Interviewer: The target is the phosphopantetheine attachment site from Roseobacteraceae: MADTAQLAEKILEFLRDEIDDEDVALDAQTALFSDGLIDSFAMAGLIEFLEEETGKTIAQSDVVLENFDSIEKIVAFLSQD

The starting antibody Fv, with heavy (HC) and light (LC) chains each numbered sequentially, is: VH: QVQLVQSGAEVKKPGSSVKVSCKASGGNFGVRVKSWVRQAPGQGLEWMGWIVPLFGETNYAQKFQGRVIITADESSNTAYMELNSLKSEDTAVYYCAKRQYLRDSDGSARYVMVITIWGQGTMVTVSS VL: DIVLTQTPLSLPVSLGDQASISCRSSQSVNPSSRNSYLHWYLQKPGQSPKLLIYKVSNRQSGVPDRFSGSGSGTDFTLKISRVEAEDLGVYFCSQLDEDYGTTFGAGTKLELK

A model of the two together, with the target as the first chain:
Amino acid sequence: MADTAQLAEKILEFLRDEIDDEDVALDAQTALFSDGLIDSFAMAGLIEFLEEETGKTIAQSDVVLENFDSIEKIVAFLSQD
Amino acid sequence: QVQLVQSGAEVKKPGSSVKVSCKASGGNFGVRVKSWVRQAPGQGLEWMGWIVPLFGETNYAQKFQGRVIITADESSNTAYMELNSLKSEDTAVYYCAKRQYLRDSDGSARYVMVITIWGQGTMVTVSS
Amino acid sequence: DIVLTQTPLSLPVSLGDQASISCRSSQSVNPSSRNSYLHWYLQKPGQSPKLLIYKVSNRQSGVPDRFSGSGSGTDFTLKISRVEAEDLGVYFCSQLDEDYGTTFGAGTKLELK
Repeated sequence: MADTAQLAEKILEFLRDEIDDEDVALDAQTALFSDGLIDSFAMAGLIEFLEEETGKTIAQSDVVLENFDSIEKIVAFLSQD
Repeated sequence: QVQLVQSGAEVKKPGSSVKVSCKASGGNFGVRVKSWVRQAPGQGLEWMGWIVPLFGETNYAQKFQGRVIITADESSNTAYMELNSLKSEDTAVYYCAKRQYLRDSDGSARYVMVITIWGQGTMVTVSS
Repeated sequence: DIVLTQTPLSLPVSLGDQASISCRSSQSVNPSSRNSYLHWYLQKPGQSPKLLIYKVSNRQSGVPDRFSGSGSGTDFTLKISRVEAEDLGVYFCSQLDEDYGTTFGAGTKLELK
């Protein structure tokens, strides 16, 4: 649980740097790619960041919107065994 | 850590095409974004384009638009750069490169993604 | 499109000299953005480029402390406090543009007098 909250905070920090727009409200449910807040180049960067931060390998087949289009979905996906 | 290993040198005739491969090995993740940069003899570095294999998205420098095709095979961690309608001016070393995640040296939590990992280069010579 | 202008293009030195290389960007570098920072590469003869300085002033692992980077806005400088033979080569500044293309300066050749 603490690791989950820490991961969510790191993702939020990455996204704030990437989006660079104070007027964009970001929460755990905000659609990232499908709402155009980040593009595919930025999403690839996020995945690289997540692999490094978690030590996990993210399979290409798992990189789908159901798993990666919001902070909540990303954290839920990476918390699975 | 991650290494980028490119295919060997090629000699090509004007009007032909070349396809250079770049295989990522080592580390715990595959190729996500791969950039291609070339360098003519005695000249500077010239960015050609990149690919995001996860989405099939490419971005090409204007100079190469219409002549360059960058592709990737995620299952083999290999990216490819194909340059068509070769001219003598295309004689160069072609590099693939990958960005890496780096922390500030002062120990702050801020991070940057920067091209750090370069392949060994592939010499392509275009001559009659 | 970003244009990076390096000066000088050739810098003859004696070993032990201080060297200073300038890079000017046509667009201001945003220090809070992960993608728009100014970086420096060294390419030694016969080798691939290697990252030297990232995010204006951070030394990459293994880079000696005689290398320092500084600057802000559009004007950036790489300094070598005491040139050694292994420092000879071509230095490139680099910046990621708004379309995620990479721009390089034309290079500065550091060479013996």

Designer: All structures and outcomes here come from predictions, not measurements, and real binding may differ.

Interviewer: Is binding lower or higher with isoleucine in place of HC Glu57?

Designer: Lower, as predicted. This CDR-H2 glutamate hydrogen-bonds to target Ser40, whereas isoleucine has no polar group and only grazes it. The starting design remains the template.

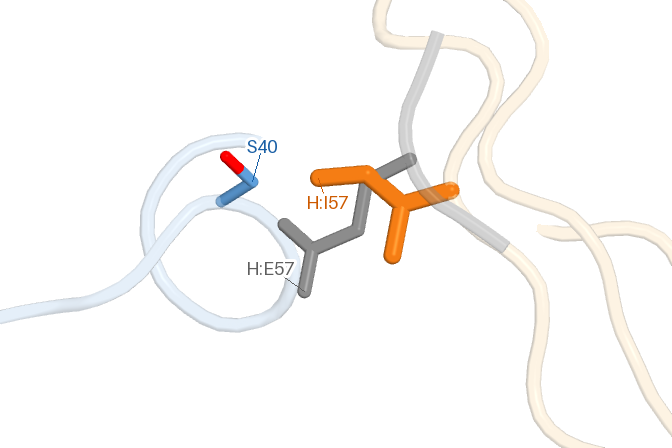
Isoleucine in place of HC Glu57 near target Ser40, with the old side chain gray, the new orange and target residues blue. Throughout, dashed lines are the polar contacts of just the one model drawn; the text goes by what most predictions agree on, which may be fewer bonds.

Interviewer: Does arginine in place of LC Tyr100 tend to improve or spoil binding?

Designer: It improves predicted binding and joins the template. The CDR-L3 tyrosine hydrogen-bonds to target Glu18 and rests against Phe41. Arginine keeps that packing and forms salt bridges with Glu18 and Asp39, so its charge probably suits this acidic patch.

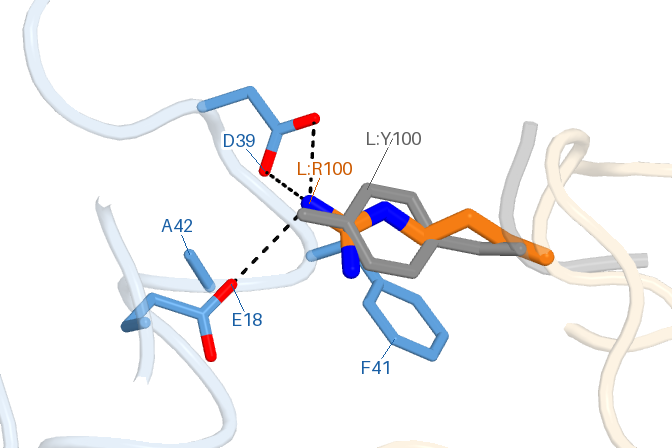
Arginine in place of LC Tyr100, with target Glu18, Asp39 and Phe41.

Interviewer: Can histidine, lysine and serine in place of HC Asn28, Phe55 and Arg99, respectively, be regarded as beneficial?

Designer: No, they are predicted to be highly detrimental. In the template, HC Phe55 covers target Ser40 and Met43, while HC Arg99 holds target Phe41 and Glu48. Losing those contacts may matter, but the new complex is too uncertain to interpret.

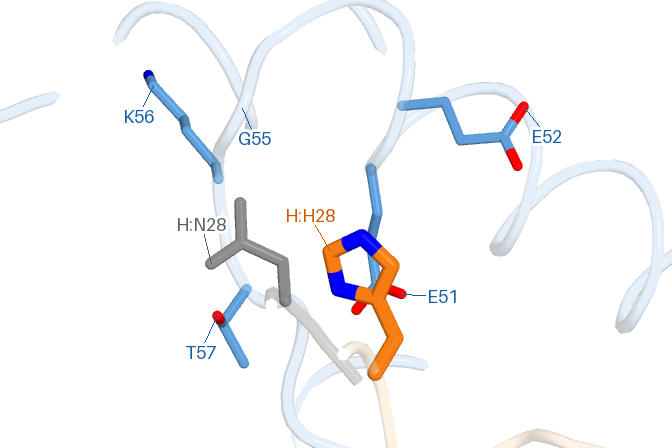
Histidine in place of HC Asn28, with target Glu51, Glu52 and Thr57.

Interviewer: Does lysine in place of HC Tyr101 make a weaker binder?

Designer: Yes, it is modelled as weaker. Like the CDR-H3 tyrosine, lysine lies against target Phe49, and it adds salt bridges to Glu52 and Glu53. The contacts don't explain the decline.

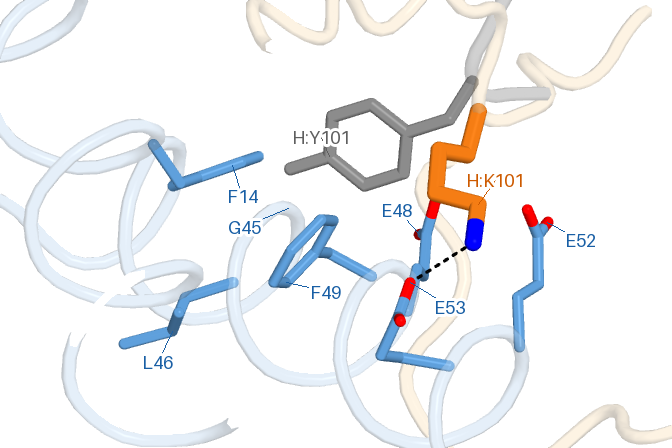
Lysine in place of HC Tyr101, with target Phe49, Glu52 and Glu53.

Interviewer: Would you expect leucine in place of HC Val31 to help?

Designer: Yes, it should help, and the template takes it. Valine, in CDR-H1, meets target Ile47; leucine also reaches Gln60 and Val63, and the neighbouring HC backbone gains hydrogen bonds to target Gln60. That fuller fit apparently outweighs losing the salt bridge between HC Arg99 and target Glu48.

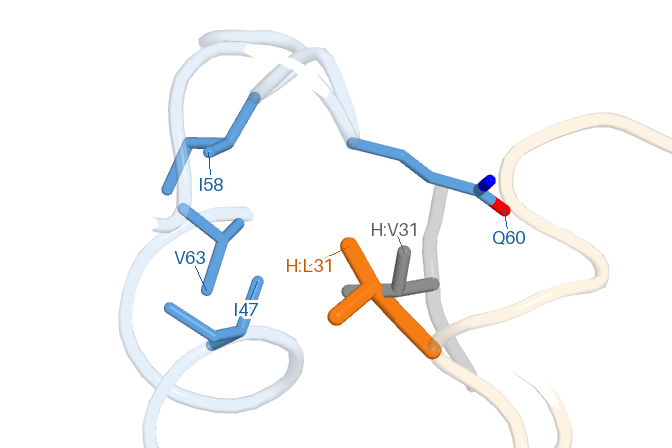
Leucine in place of HC Val31, with target Ile47, Gln60 and Val63.

Interviewer: Is binding lower or higher with asparagine in place of HC Phe29?

Designer: Lower, in the prediction. Asparagine hydrogen-bonds to target Glu51, but the backbone bonds from HC positions 29 and 30 to target Gln60 disappear. Phenylalanine may help hold this loop in shape.

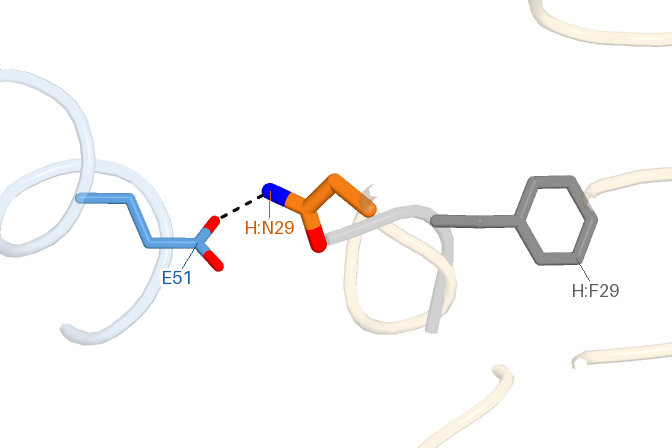
Asparagine in place of HC Phe29 near target Glu51, with the old binder overlaid on the new pose.

Interviewer: Does lysine in place of HC Arg110 improve or spoil binding?

Designer: It seems to do neither in the model, so the template keeps arginine. That CDR-H3 residue only brushes target Asp17, and lysine finds no lasting contact, so little appears to be at stake.

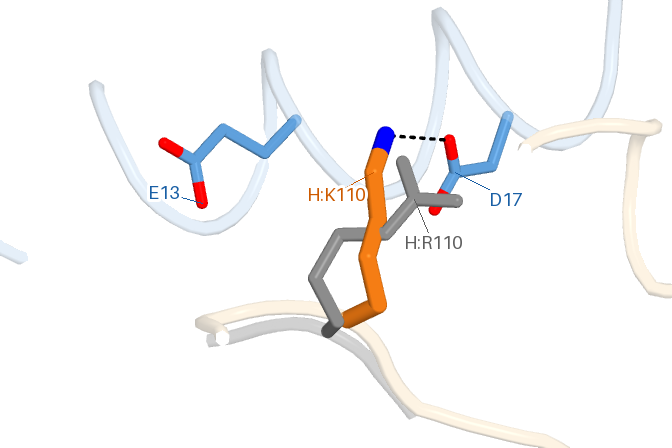
Lysine in place of HC Arg110, with target Glu13 and Asp17.

Interviewer: Are serine, asparagine and leucine in place of HC Val33, Tyr101 and Met113 beneficial?

Designer: No, predicted binding suffers greatly. Serine mostly gives up valine's contact with target Phe41, asparagine hydrogen-bonds to Glu52 instead of Glu53, and leucine meets Phe14 and Gly45 instead of Glu48. Backbone bonds to target Gln60 also go. No single mutation can be blamed.

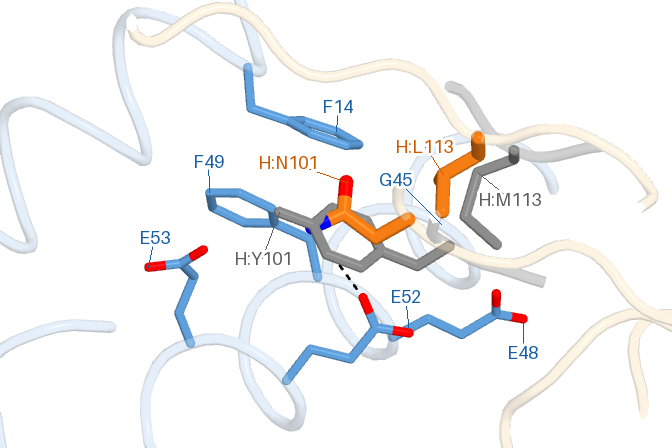
Asparagine and leucine in place of HC Tyr101 and Met113, with target Phe14, Phe49 and Glu52.

Interviewer: Might glycine in place of HC Arg99 make the binder weaker?

Designer: Yes, weaker binding is expected. This CDR-H3 arginine leans on target Phe41 and hydrogen-bonds to its backbone. Glycine, lacking a side chain, does neither, and new contacts further along the loop apparently cannot compensate.

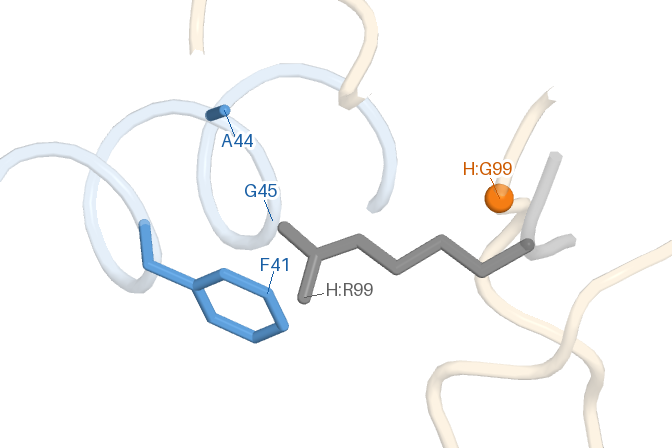
Glycine in place of HC Arg99, with target Phe41, Ala44 and Gly45.

Interviewer: Would you expect leucine, aspartate and lysine in place of HC Phe29, Leu31 and Tyr101 to help?

Designer: No, I expect them to hinder engagement severely. Lysine pairs with target Glu53, but the CDR-H1 backbone bonds to target Gln60 vanish. Aspartate leaves target Ile47, Gln60 and Val63 for Glu48, where like charges may repel.

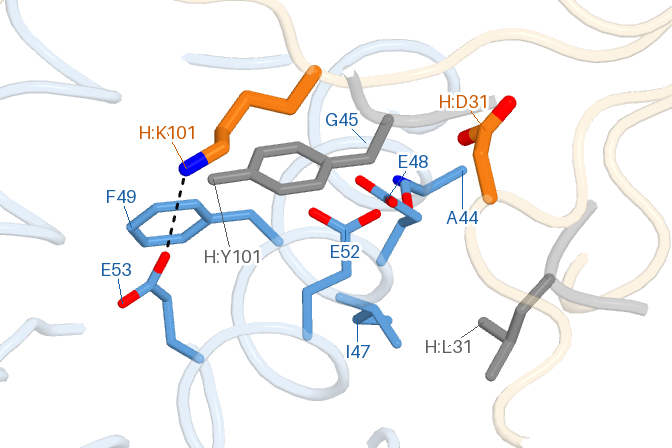
Aspartate and lysine in place of HC Leu31 and Tyr101, with target Ile47, Glu48 and Glu53.

Interviewer: Is binding lower or higher with glutamate in place of HC Arg99 and lysines in place of HC Ala109 and Arg110?

Designer: Predicted binding is lower. HC Lys110 pairs with target Asp17, while position 109 still has no steady partner. Glutamate loses arginine's hold on target Phe41, as glycine does, which suggests a shared cause.

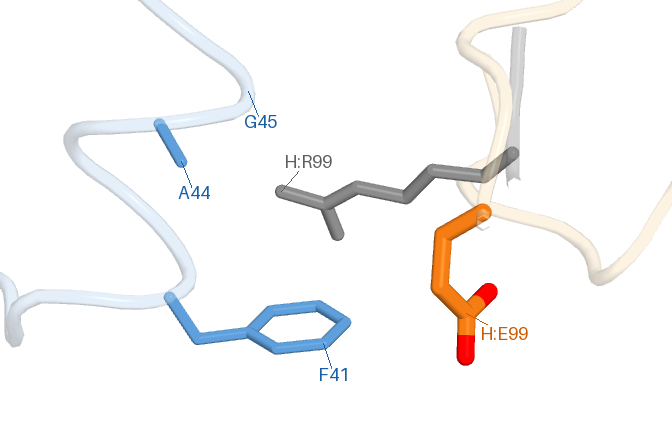
Glutamate in place of HC Arg99, with target Phe41, Ala44 and Gly45.

Interviewer: Do histidine, asparagine and tyrosine in place of HC Asn28, Trp50 and Leu54 improve or spoil binding?

Designer: They spoil it badly in the prediction. Tyrosine reaches further than leucine, covering target Ala44, Ile47, Gln60 and Val63. However, histidine drops the hydrogen bonds to target Glu51 and Ile58, and the small asparagine scarcely reaches Phe41, which tryptophan's broad ring covers. Together the losses probably dominate.

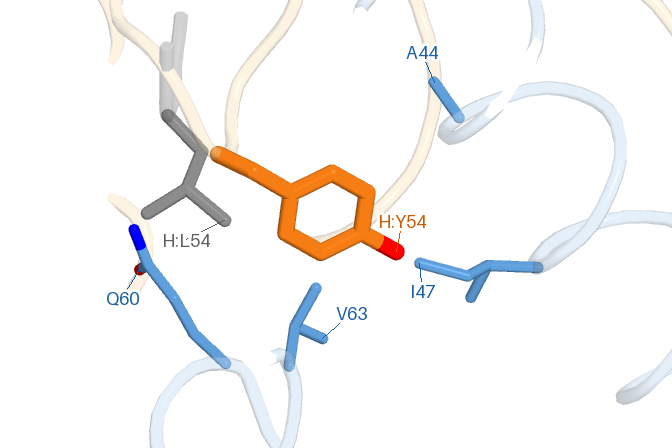
Tyrosine in place of HC Leu54, with target Ala44, Ile47, Gln60 and Val63.

Interviewer: Can proline and phenylalanine in place of HC Val33 and Tyr111, with threonine in place of LC Arg100, be considered beneficial?

Designer: No, the computed effect is detrimental. Proline adds packing against target Ala44, and phenylalanine against Phe49. Threonine, however, forfeits arginine's salt bridges and its contact with target Phe41, plausibly the greater cost.

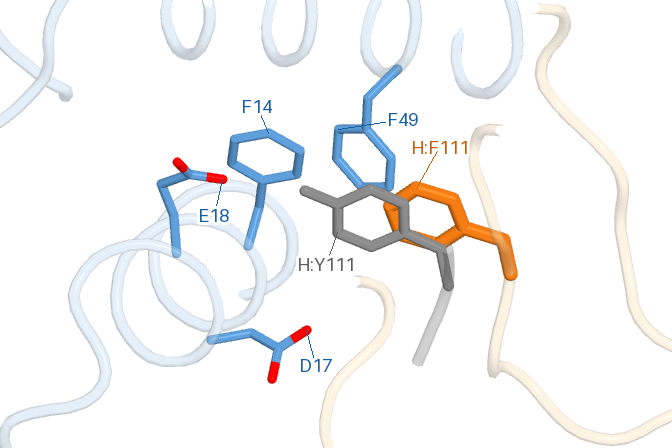
Phenylalanine in place of HC Tyr111, with target Phe14 and Phe49.

Interviewer: Do glutamine and arginine in place of HC Gly30 and Tyr111, with aspartate in place of LC Ser32, make a weaker binder?

Designer: Yes, far weaker as modelled. The backbone bonds to target Gln60 break again. Arginine trades target Phe14 for Phe49 and salt bridges with Glu52 and Glu53, while aspartate brings a possibly unwelcome negative charge near target Asp20. Their separate effects are unknown.

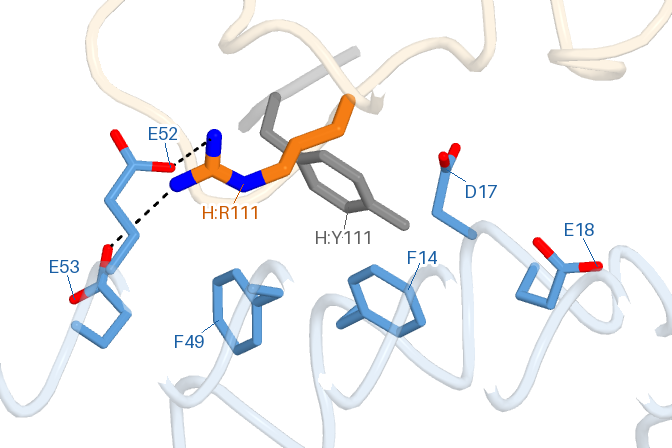
Arginine in place of HC Tyr111, with target Phe14, Phe49, Glu52 and Glu53.

Interviewer: Would you expect histidine, leucine and lysine in place of HC Leu54, Tyr101 and Arg110 to help?

Designer: Yes, they are predicted to help, and all three enter the template. Histidine turns a glancing contact with target Val63 into packing and a hydrogen bond to its backbone. Leucine keeps target Phe49 and exchanges Glu52 and Glu53 for Phe14 and Glu48. Lysine pairs with target Asp17, though alone it appears neutral. The credit belongs to the combination.

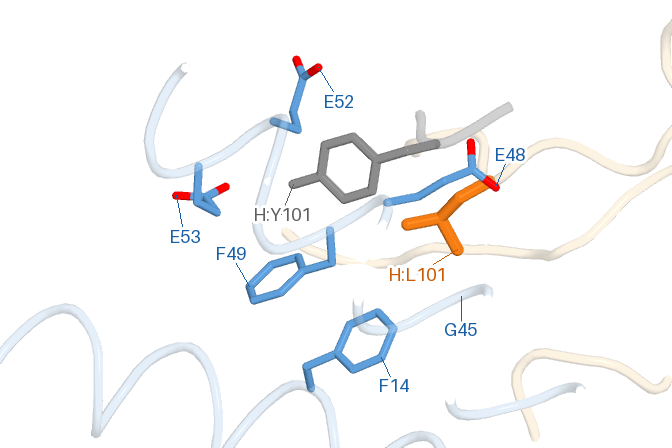
Leucine in place of HC Tyr101, with target Phe14, Glu48 and Phe49.

Interviewer: Is binding lower or higher with histidine in place of HC Arg32?

Designer: Lower, the model says. Both CDR-H1 side chains sit against target Glu48, but the shorter, mostly uncharged histidine loses the salt bridge to target Glu51, a likely reason.

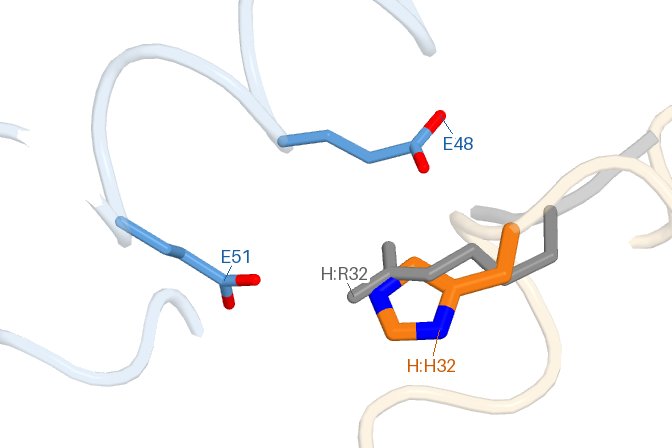
Histidine in place of HC Arg32, with target Glu48 and Glu51.

Interviewer: Does phenylalanine in place of LC Arg100 tend to improve or spoil binding?

Designer: It tends to spoil predicted binding. The ring still meets target Phe41 but cannot form arginine's salt bridges to Glu18 and Asp39. Since tyrosine also trails arginine, charge seems to be the advantage.

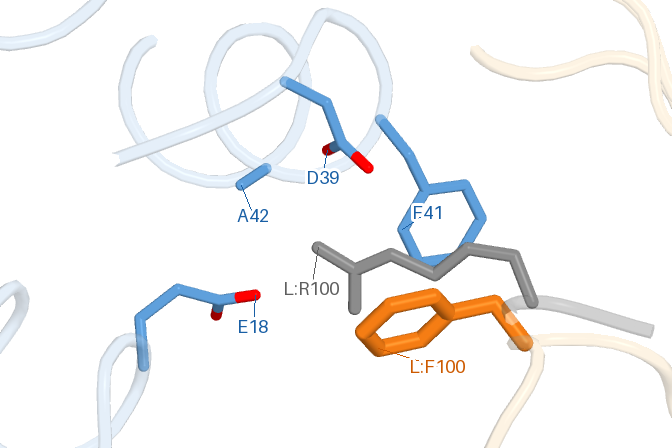
Phenylalanine in place of LC Arg100, with target Glu18, Asp39 and Phe41.

Interviewer: Which design is best overall?

Designer: The current template, carrying HC Leu31, His54, Leu101 and Lys110 plus LC Arg100. It is predicted to bind far better than the start, with a confidently modelled interface. Its sequence is: VH: QVQLVQSGAEVKKPGSSVKVSCKASGGNFGLRVKSWVRQAPGQGLEWMGWIVPHFGETNYAQKFQGRVIITADESSNTAYMELNSLKSEDTAVYYCAKRQLLRDSDGSAKYVMVITIWGQGTMVTVSS VL: DIVLTQTPLSLPVSLGDQASISCRSSQSVNPSSRNSYLHWYLQKPGQSPKLLIYKVSNRQSGVPDRFSGSGSGTDFTLKISRVEAEDLGVYFCSQLDEDRGTTFGAGTKLELK

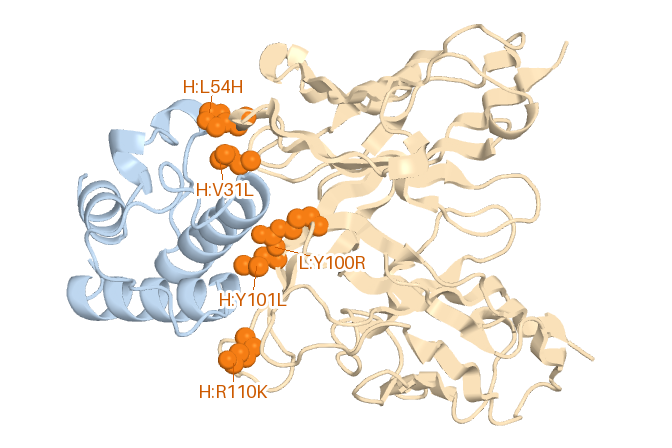
The final complex, with the target pale blue, the binder pale orange and the mutated side chains as orange spheres.

Interviewer: What does this target want from a binder?

Designer: The predictions favor covering its exposed hydrophobic residues. Target Phe41 is surrounded by nonpolar HC Val33, Trp50 and Met113 and by the long side chains of HC Arg99 and LC Arg100. Leucine at HC 31 suits target Ile47 and Val63, aromatic HC Phe55 covers target Phe33 and Met43, and HC Leu101 and Tyr111 share target Phe14 and Phe49.

They also favor well-placed positive charges, especially LC Arg100 beside target Glu18 and Asp39, and HC Arg32 beside target Glu51. Hydrogen bonds complete the fit, from HC Glu57 to target Ser40, HC His54 to target Val63, and the CDR-H1 backbone to target Gln60.

They argue against uncovering target Phe41, disturbing CDR-H1 or adding charge indiscriminately. Even on this acidic surface, lysine at HC 101 gains salt bridges yet lowers predicted binding.